Engineer: What surface of the target, a plasmid stabilization protein from Alphaproteobacteria, does this nanobody cover?

The target sequence is: MAGASKPLVWAPRATKDLRDIWTYFARVASIEVADKILHEIDQVTARLSDRSHLGRPRDEVKAGLRGVLAQPYTVFYRVTDTTVEIVRVLHERRDFPAVLKRDGD

The starting nanobody is: QVQLQESGGGLVQAGGSLRLSCAASGSTSSIDIMGWYRQAPGKEREFVAGIEPGGFTFYADSVKGRFTISRDNDTVYLQMNSLKPEDTAVYYCAAYLIDDDGYDDDESYWGQGTQVTVSS

Predicted complex (target, then binder):
Amino acid sequence: MAGASKPLVWAPRATKDLRDIWTYFARVASIEVADKILHEIDQVTARLSDRSHLGRPRDEVKAGLRGVLAQPYTVFYRVTDTTVEIVRVLHERRDFPAVLKRDGD
Amino acid sequence: QVQLQESGGGLVQAGGSLRLSCAASGSTSSIDIMGWYRQAPGKEREFVAGIEPGGFTFYADSVKGRFTISRDNDTVYLQMNSLKPEDTAVYYCAAYLIDDDGYDDDESYWGQGTQVTVSS
Repeated sequence: MAGASKPLVWAPRATKDLRDIWTYFARVASIEVADKILHEIDQVTARLSDRSHLGRPRDEVKAGLRGVLAQPYTVFYRVTDTTVEIVRVLHERRDFPAVLKRDGD
Repeated sequence: QVQLQESGGGLVQAGGSLRLSCAASGSTSSIDIMGWYRQAPGKEREFVAGIEPGGFTFYADSVKGRFTISRDNDTVYLQMNSLKPEDTAVYYCAAYLIDDDGYDDDESYWGQGTQVTVSS
């Protein structure tokens, strides 16, 4: 086949982001709503295995980073020779450069 | 403190429509999510619809496609179409606040509720 897919790797911070998102919506809405939001994020990220270019470059946030929208979140990821690494899942209202700078320290 | 005032409830025939309003007053600058919940007699309060400041909306499965939440500053609206007897409940408005520290805040405020009754 043309083009091999790259496995997704979830950074520990991104996994925590998902748990925080789920917990928030489960509290303010319902488990069903929380599950649907995580399902949407999962569907968007699953496509990155075969189409790592779907997200746009976000070098203004952090060099080498790409972002794909799973509204109201942006999934930040980077592509290595062998993997697609999910770095963070951040709400669209967050100050991405400030948040990601703190993580890089 | 935040105070919430609901209005727009009433009696309506099945298949009809109502529009609920909820006006927030007081210290409203920290409000994050505003939403609607309902409680039918003998049942637990359940989530209906929510909206974030940026306009992202989310709904319970039971009302999706029939109800639309919208927000204008500190006033939230619930347009309820194709009403069913099962939608009969007291509808409560709620607001959740964000702490200045950027972490989860358990602070929430609730209105007194408005009755919606849908007759067969």

Analyst: It covers a largely hydrophobic helical patch, target Y24, F25, V28, A29 and V33, and the neighboring loop residues Q71, P72 and H91. Target K36 and R93 add positive charge. Numbering is sequential along each chain. All structures and binding effects here are computed and would need confirming by experiment.

Engineer: The first trial combines I33V and E52M. My colleague expects poorer binding than the start. Do you agree?

Analyst: No, predicted binding is stronger, and both substitutions carry forward. In CDR2, M52 gives up glutamate's hydrogen bond to target H91 but lies against F25, P72 and H91, a surface that plausibly suits a flexible, nonpolar chain. In CDR1, V33 keeps target Y24 and loses V28. Neither substitution can be credited separately.

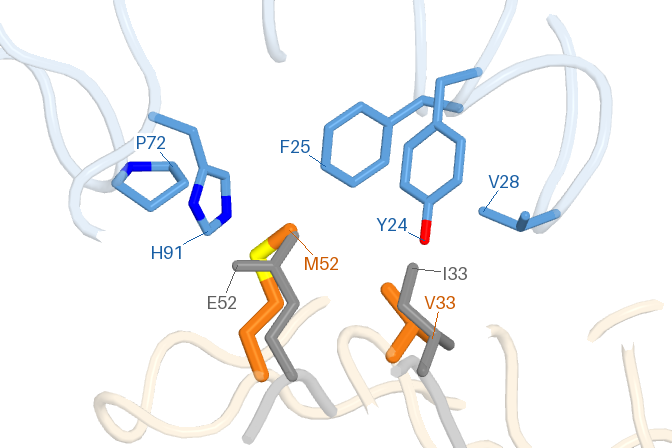
E52M and I33V near target Y24, F25, V28, P72 and H91, with old side chains gray, new ones orange and target residues blue. Here and below, any dashes link polar atoms that lie close in one sampled model; the description keeps to bonds found in a majority of the models.

Engineer: Do S30D, M52F and Y96K together strengthen or weaken the modelled complex?

Analyst: They weaken it greatly in the prediction, leaving no reliable pose. Binder S30 has no steady contact to lose, but phenylalanine may crowd methionine's site, and lysine puts a charge where CDR3's Y96 meets the nonpolar target V28.

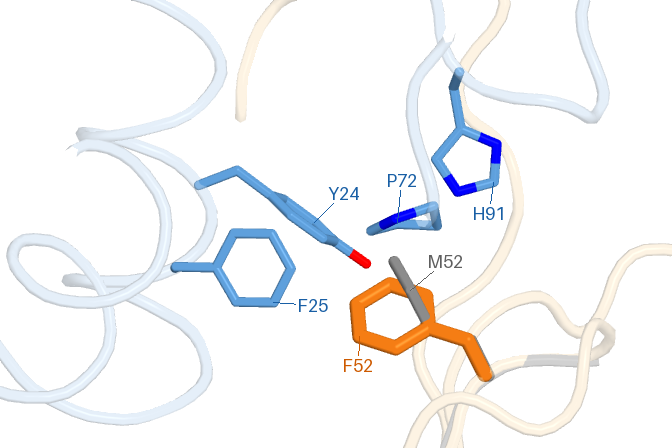
M52F overlaid on the earlier pose, with target Y24, F25, P72 and H91.

Engineer: True or false: against the best design so far, S30V, M52Q and F56L would favor predicted binding.

Analyst: False; predicted binding is about the same. Binder V30 grazes target R93, and binder Q52 keeps target F25 and P72 while hydrogen bonding to Y73. In CDR2, the smaller L56 holds target I37 but loses Q71 and P72. Gains and losses may cancel, and none of the three is kept.

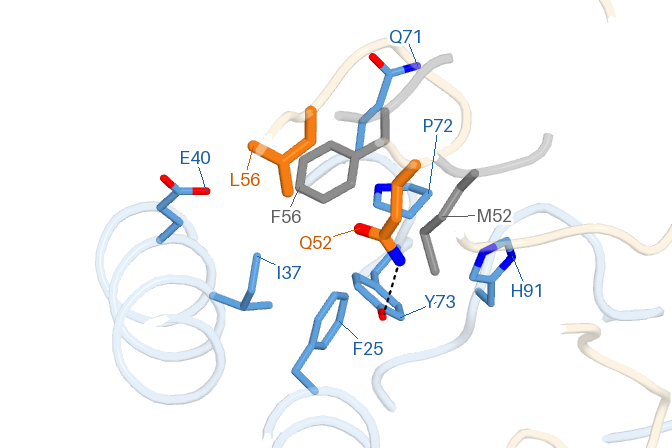
M52Q and F56L with target F25, I37, Q71, P72 and Y73.

Engineer: My colleague expects I31L with D106L to bind more poorly. Is that so?

Analyst: No, computed binding is comparable, and the pair is set aside. Binder position 31 hydrogen bonds to target R93 through its backbone with either side chain. In CDR3, L106 rests on target Y24 and R27, where aspartate only brushes R27, but the added contact brings no evident benefit.

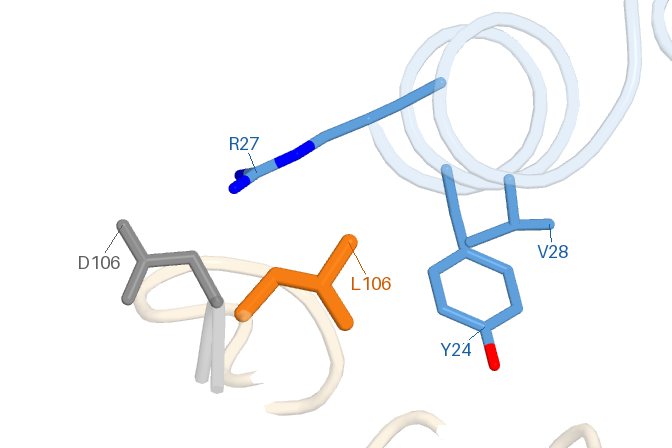
D106L beside target Y24, R27 and V28.

Engineer: Does F56Y strengthen or weaken the predicted complex?

Analyst: It weakens predicted binding, so F56 stays. The ring still meets target I37, Q71 and P72, and its new hydroxyl bonds to E40, while framework F47 loses target V33. Perhaps the bond fails to repay the cost of taking the hydroxyl out of water, but the contacts don't settle it.

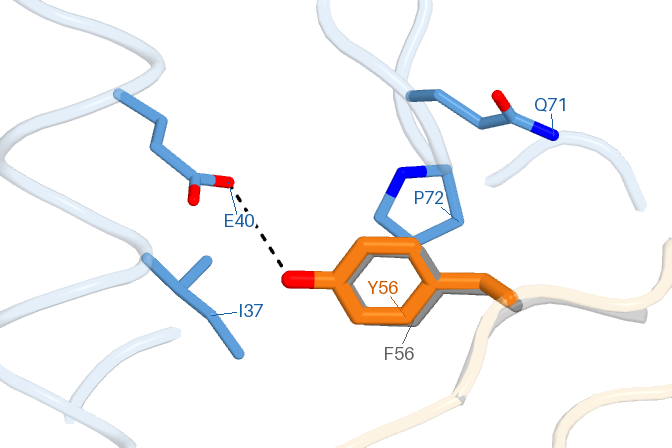
F56Y among target I37, E40, Q71 and P72.

Engineer: True or false: V33I with Y96E would improve computed binding.

Analyst: False; computed binding is far worse, with no dependable pose. V33I merely restores the starting residue, so suspicion falls on Y96E, which replaces a ring against target V28 with a carboxylate. The trial doesn't isolate it, though.

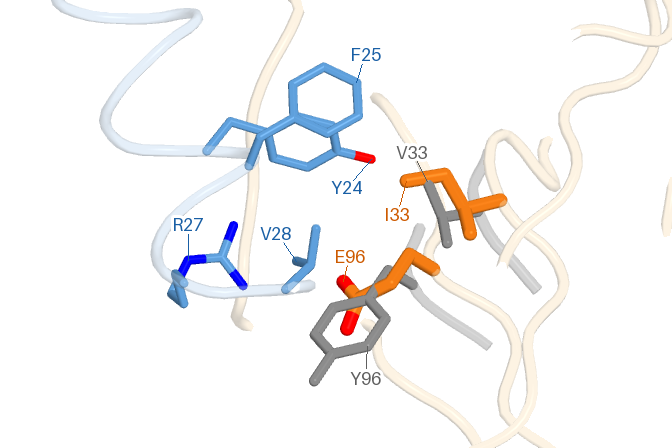
Y96E and V33I with target Y24, F25, R27 and V28.

Engineer: Are Y103H and D106G predicted to bind more poorly, as my colleague thinks?

Analyst: Yes, predicted binding drops sharply. In CDR3, Y103 spans target I21, Y24, Y73 and H91, whereas histidine finds no lasting contact, and the pose shifts. Binder position 106 only skims target R27 either way, so losing the larger ring is the likelier cause.

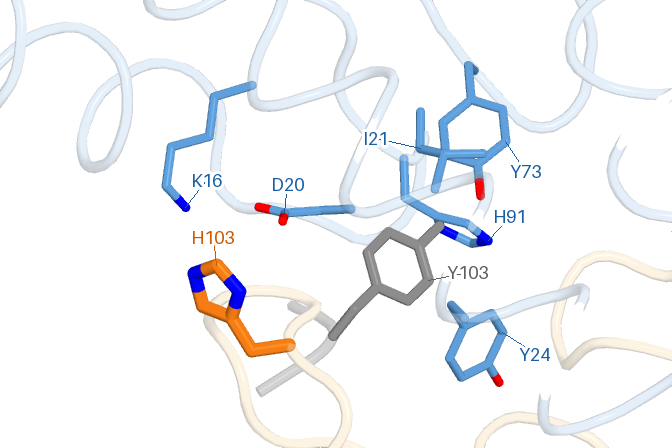
Y103H with target I21, Y24, Y73 and H91.

Engineer: Does M52Y alone tighten or loosen the modelled complex?

Analyst: It loosens the modelled complex severely, and no credible pose emerges. Methionine fits among target F25, P72 and H91. Since glutamate and glutamine also allow a pose while both aromatic variants lose it, I infer that this site needs a slender, flexible chain.

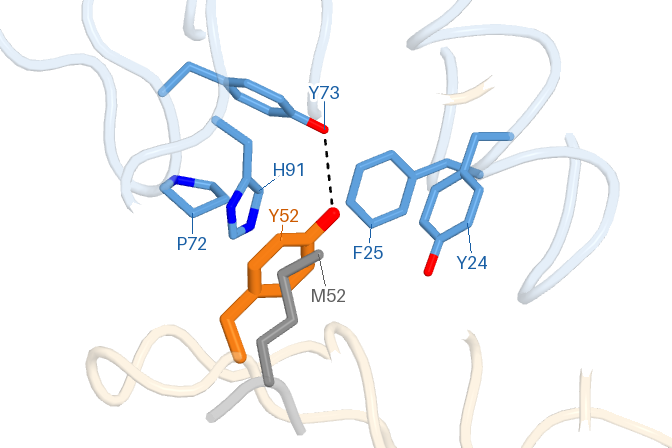
M52Y with target Y24, F25, P72, Y73 and H91.

Engineer: True or false: D100Y with G102Q would help predicted binding.

Analyst: False; the prediction hardly moves, and neither is retained. In CDR3, Y100 keeps the backbone hydrogen bond to target R94 and adds packing against H91 and R94. Binder Q102 loses glycine's faint touch on target R94, while binder D101 gains salt bridges to target R94 and R102. Why these additions yield nothing is unclear.

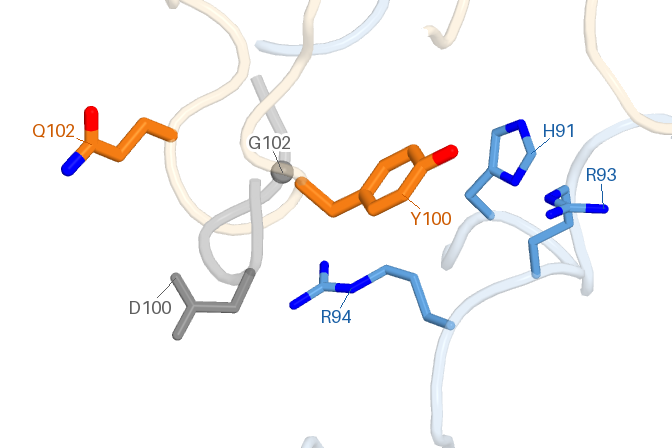
D100Y and G102Q near target H91, R93 and R94, with the old binder overlaid on the new pose.

Engineer: My colleague expects poorer binding from I31Q. What is your opinion?

Analyst: The prediction agrees: binding is much poorer, with no trustworthy pose. Binder I31 bonds to target R93 through its backbone, which glutamine could also do. Because leucine is tolerated, a hydrophobic side chain here may hold CDR1 in shape.

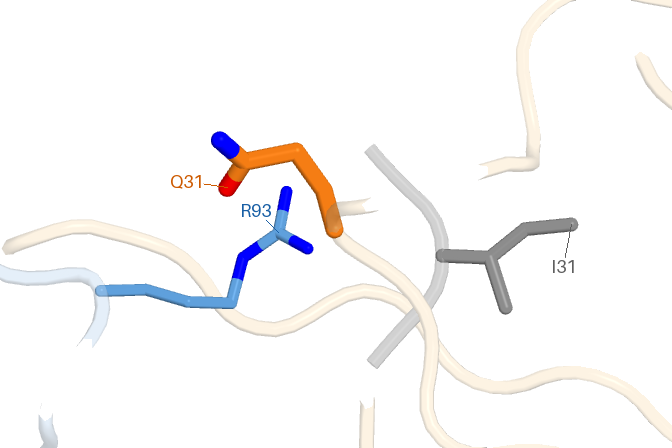
I31Q overlaid on the earlier pose, beside target R93.

Engineer: Does P53R strengthen or weaken the computed complex?

Analyst: It strengthens computed binding and joins the best design so far. In CDR2, proline lies against target R93, whereas arginine only grazes H91, so direct contact doesn't explain the gain. Elsewhere, binder D104 gains target Y24 and a salt bridge to R27, and binder Y96 also reaches R27, while binder Y103 leaves target I21 and Y24. Replacing proline may let the loops settle differently.

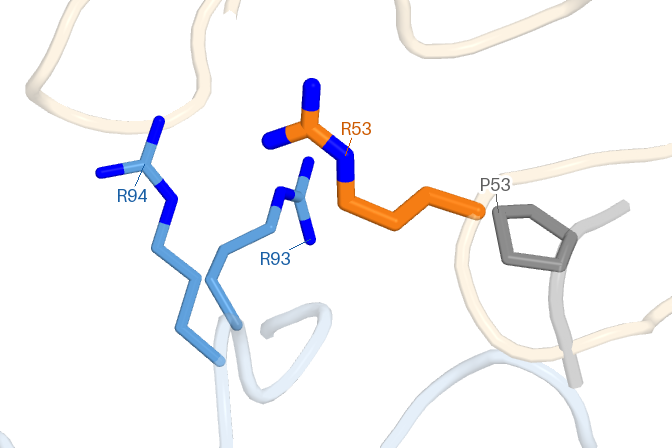
P53R with target R93 and R94.

Engineer: True or false: relative to that design, S29Q with Y96I would favor modelled binding.

Analyst: False; modelled binding is far weaker, and the binder cannot be placed reliably. Binder S29 has no stable target contact, while Y96 lies on target R27 and V28. Isoleucine is hydrophobic but may be a poor stand-in for a flat ring, though S29Q could contribute.

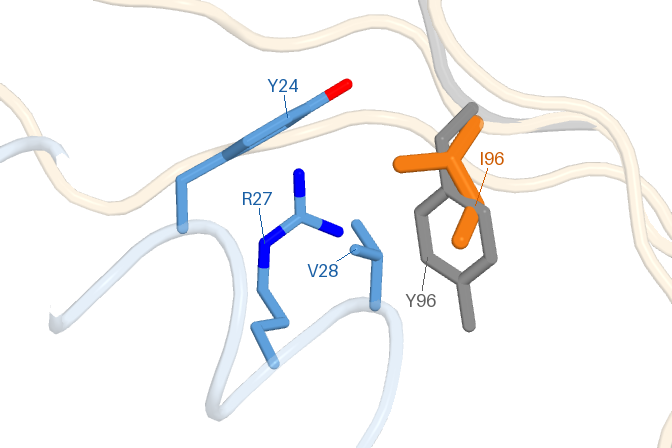
Y96I overlaid on the earlier pose, with target Y24, R27 and V28.

Engineer: Is G54D expected to bind more poorly, as my colleague suspects?

Analyst: No, expected binding is comparable, so the best design so far stands. Glycine in CDR2 makes no steady contact, while aspartate hydrogen bonds to target H91 and touches R93. Binder D61 also comes close to target E32, and that repulsion may offset the new bond.

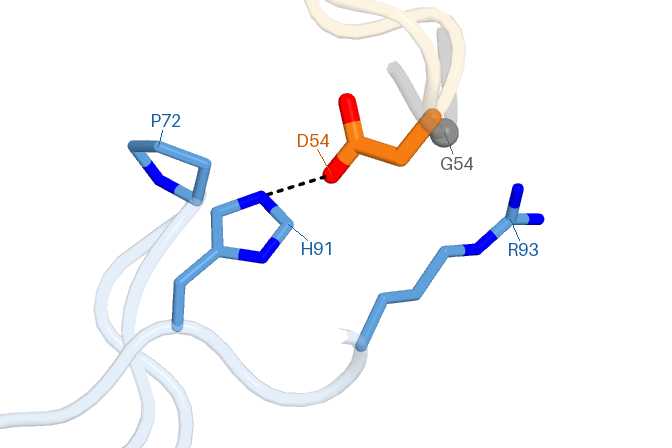
G54D with target P72, H91 and R93.

Engineer: Does G54D combined with Y96F and D105N strengthen or weaken the predicted complex?

Analyst: It strengthens predicted binding, and all three carry forward. Binder D54 again bonds to target H91, binder F96 keeps tyrosine's contacts with target R27 and V28, and position 105 has no steady partner before or after. Binder D32 gains a salt bridge to target R94, which binder I98 now touches too, though M52 loses target F25. G54D alone is neutral, so the gain seems to need at least one of the other two.

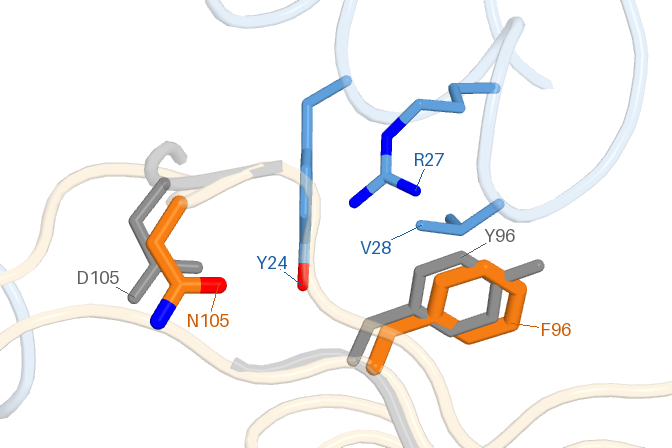
Y96F and D105N with target Y24, R27 and V28.

Engineer: True or false: D54E, F96S and G102K would favor computed binding.

Analyst: False; computed binding falls steeply, and the pose moves. Binder E54 keeps the bond to target H91 but nears the like-charged E92. Binder S96 scarcely reaches target V28 and loses R27, while K102 loses glycine's backbone bond to target R94. Any of these could hurt.

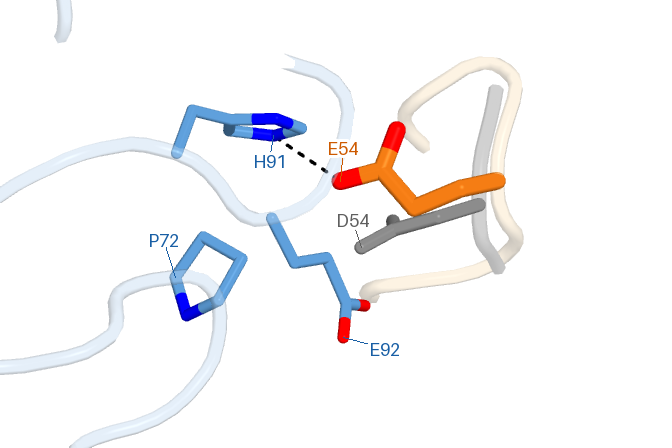
D54E with target P72, H91 and E92.

Engineer: My colleague expects D32H, D54L and F56W to bind more poorly. Would you agree?

Analyst: Yes, predicted binding is far poorer, with a shifted pose. In CDR1, H32 touches target Y24 and H91 but loses aspartate's hydrogen bond to Y24 and salt bridge to R94. Binder L54 trades the bond to target H91 for packing, and binder W56 loses target F25 and I37. Lost polar bonds and a poorer ring fit may both matter.

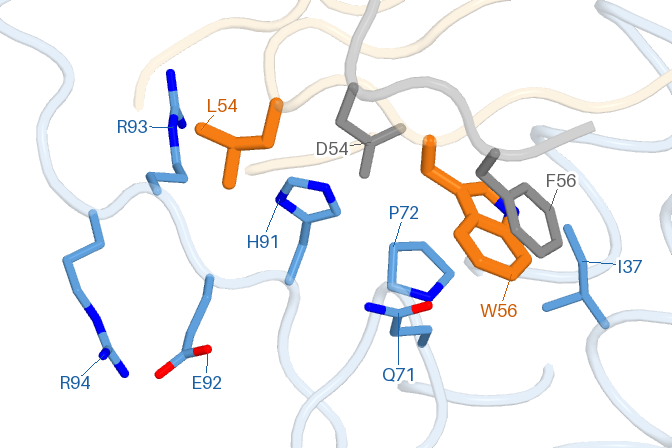
F56W and D54L with target I37, Q71, P72, H91, E92 and R93.

Engineer: Which design is best overall?

Analyst: The one carrying I33V, E52M, P53R, G54D, Y96F and D105N. It is predicted to bind far better than the start, with a confidently modelled interface.

Its sequence is: QVQLQESGGGLVQAGGSLRLSCAASGSTSSIDVMGWYRQAPGKEREFVAGIMRDGFTFYADSVKGRFTISRDNDTVYLQMNSLKPEDTAVYYCAAFLIDDDGYDNDESYWGQGTQVTVSS

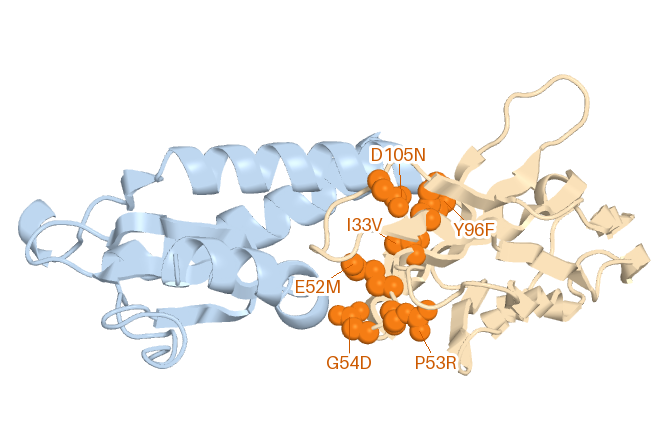
The whole final complex, with the target pale blue, the binder pale orange and side chains that differ from the start as orange spheres.

Engineer: So what does this target want from a binder?

Analyst: The predictions favor aromatic cover over the helical patch: binder F56 on target F25, I37, Q71 and P72, and binder F96 on target R27 and V28. Binder F47 and F58 cover target A29 and V33, though neither is varied. Binder position 52 suits a flexible chain such as methionine against target P72 and H91, and position 31 a hydrophobic one.

Around that core, the favored design uses aspartates: binder D32 for target Y24 and R94, binder D54 for target H91, binder D61 for target K36, and binder D104 and D106 for target R27. Binder G102 and Y103 hydrogen bond to target R94 and R13, respectively.

In the binder, the predictions disfavor tyrosine at 52 or 56 and glutamine at 31. Combined substitutions also argue, less directly, against phenylalanine at 52, removing the ring at 96, or putting histidine at 32 or 103. Extra contacts alone often leave predicted binding unchanged.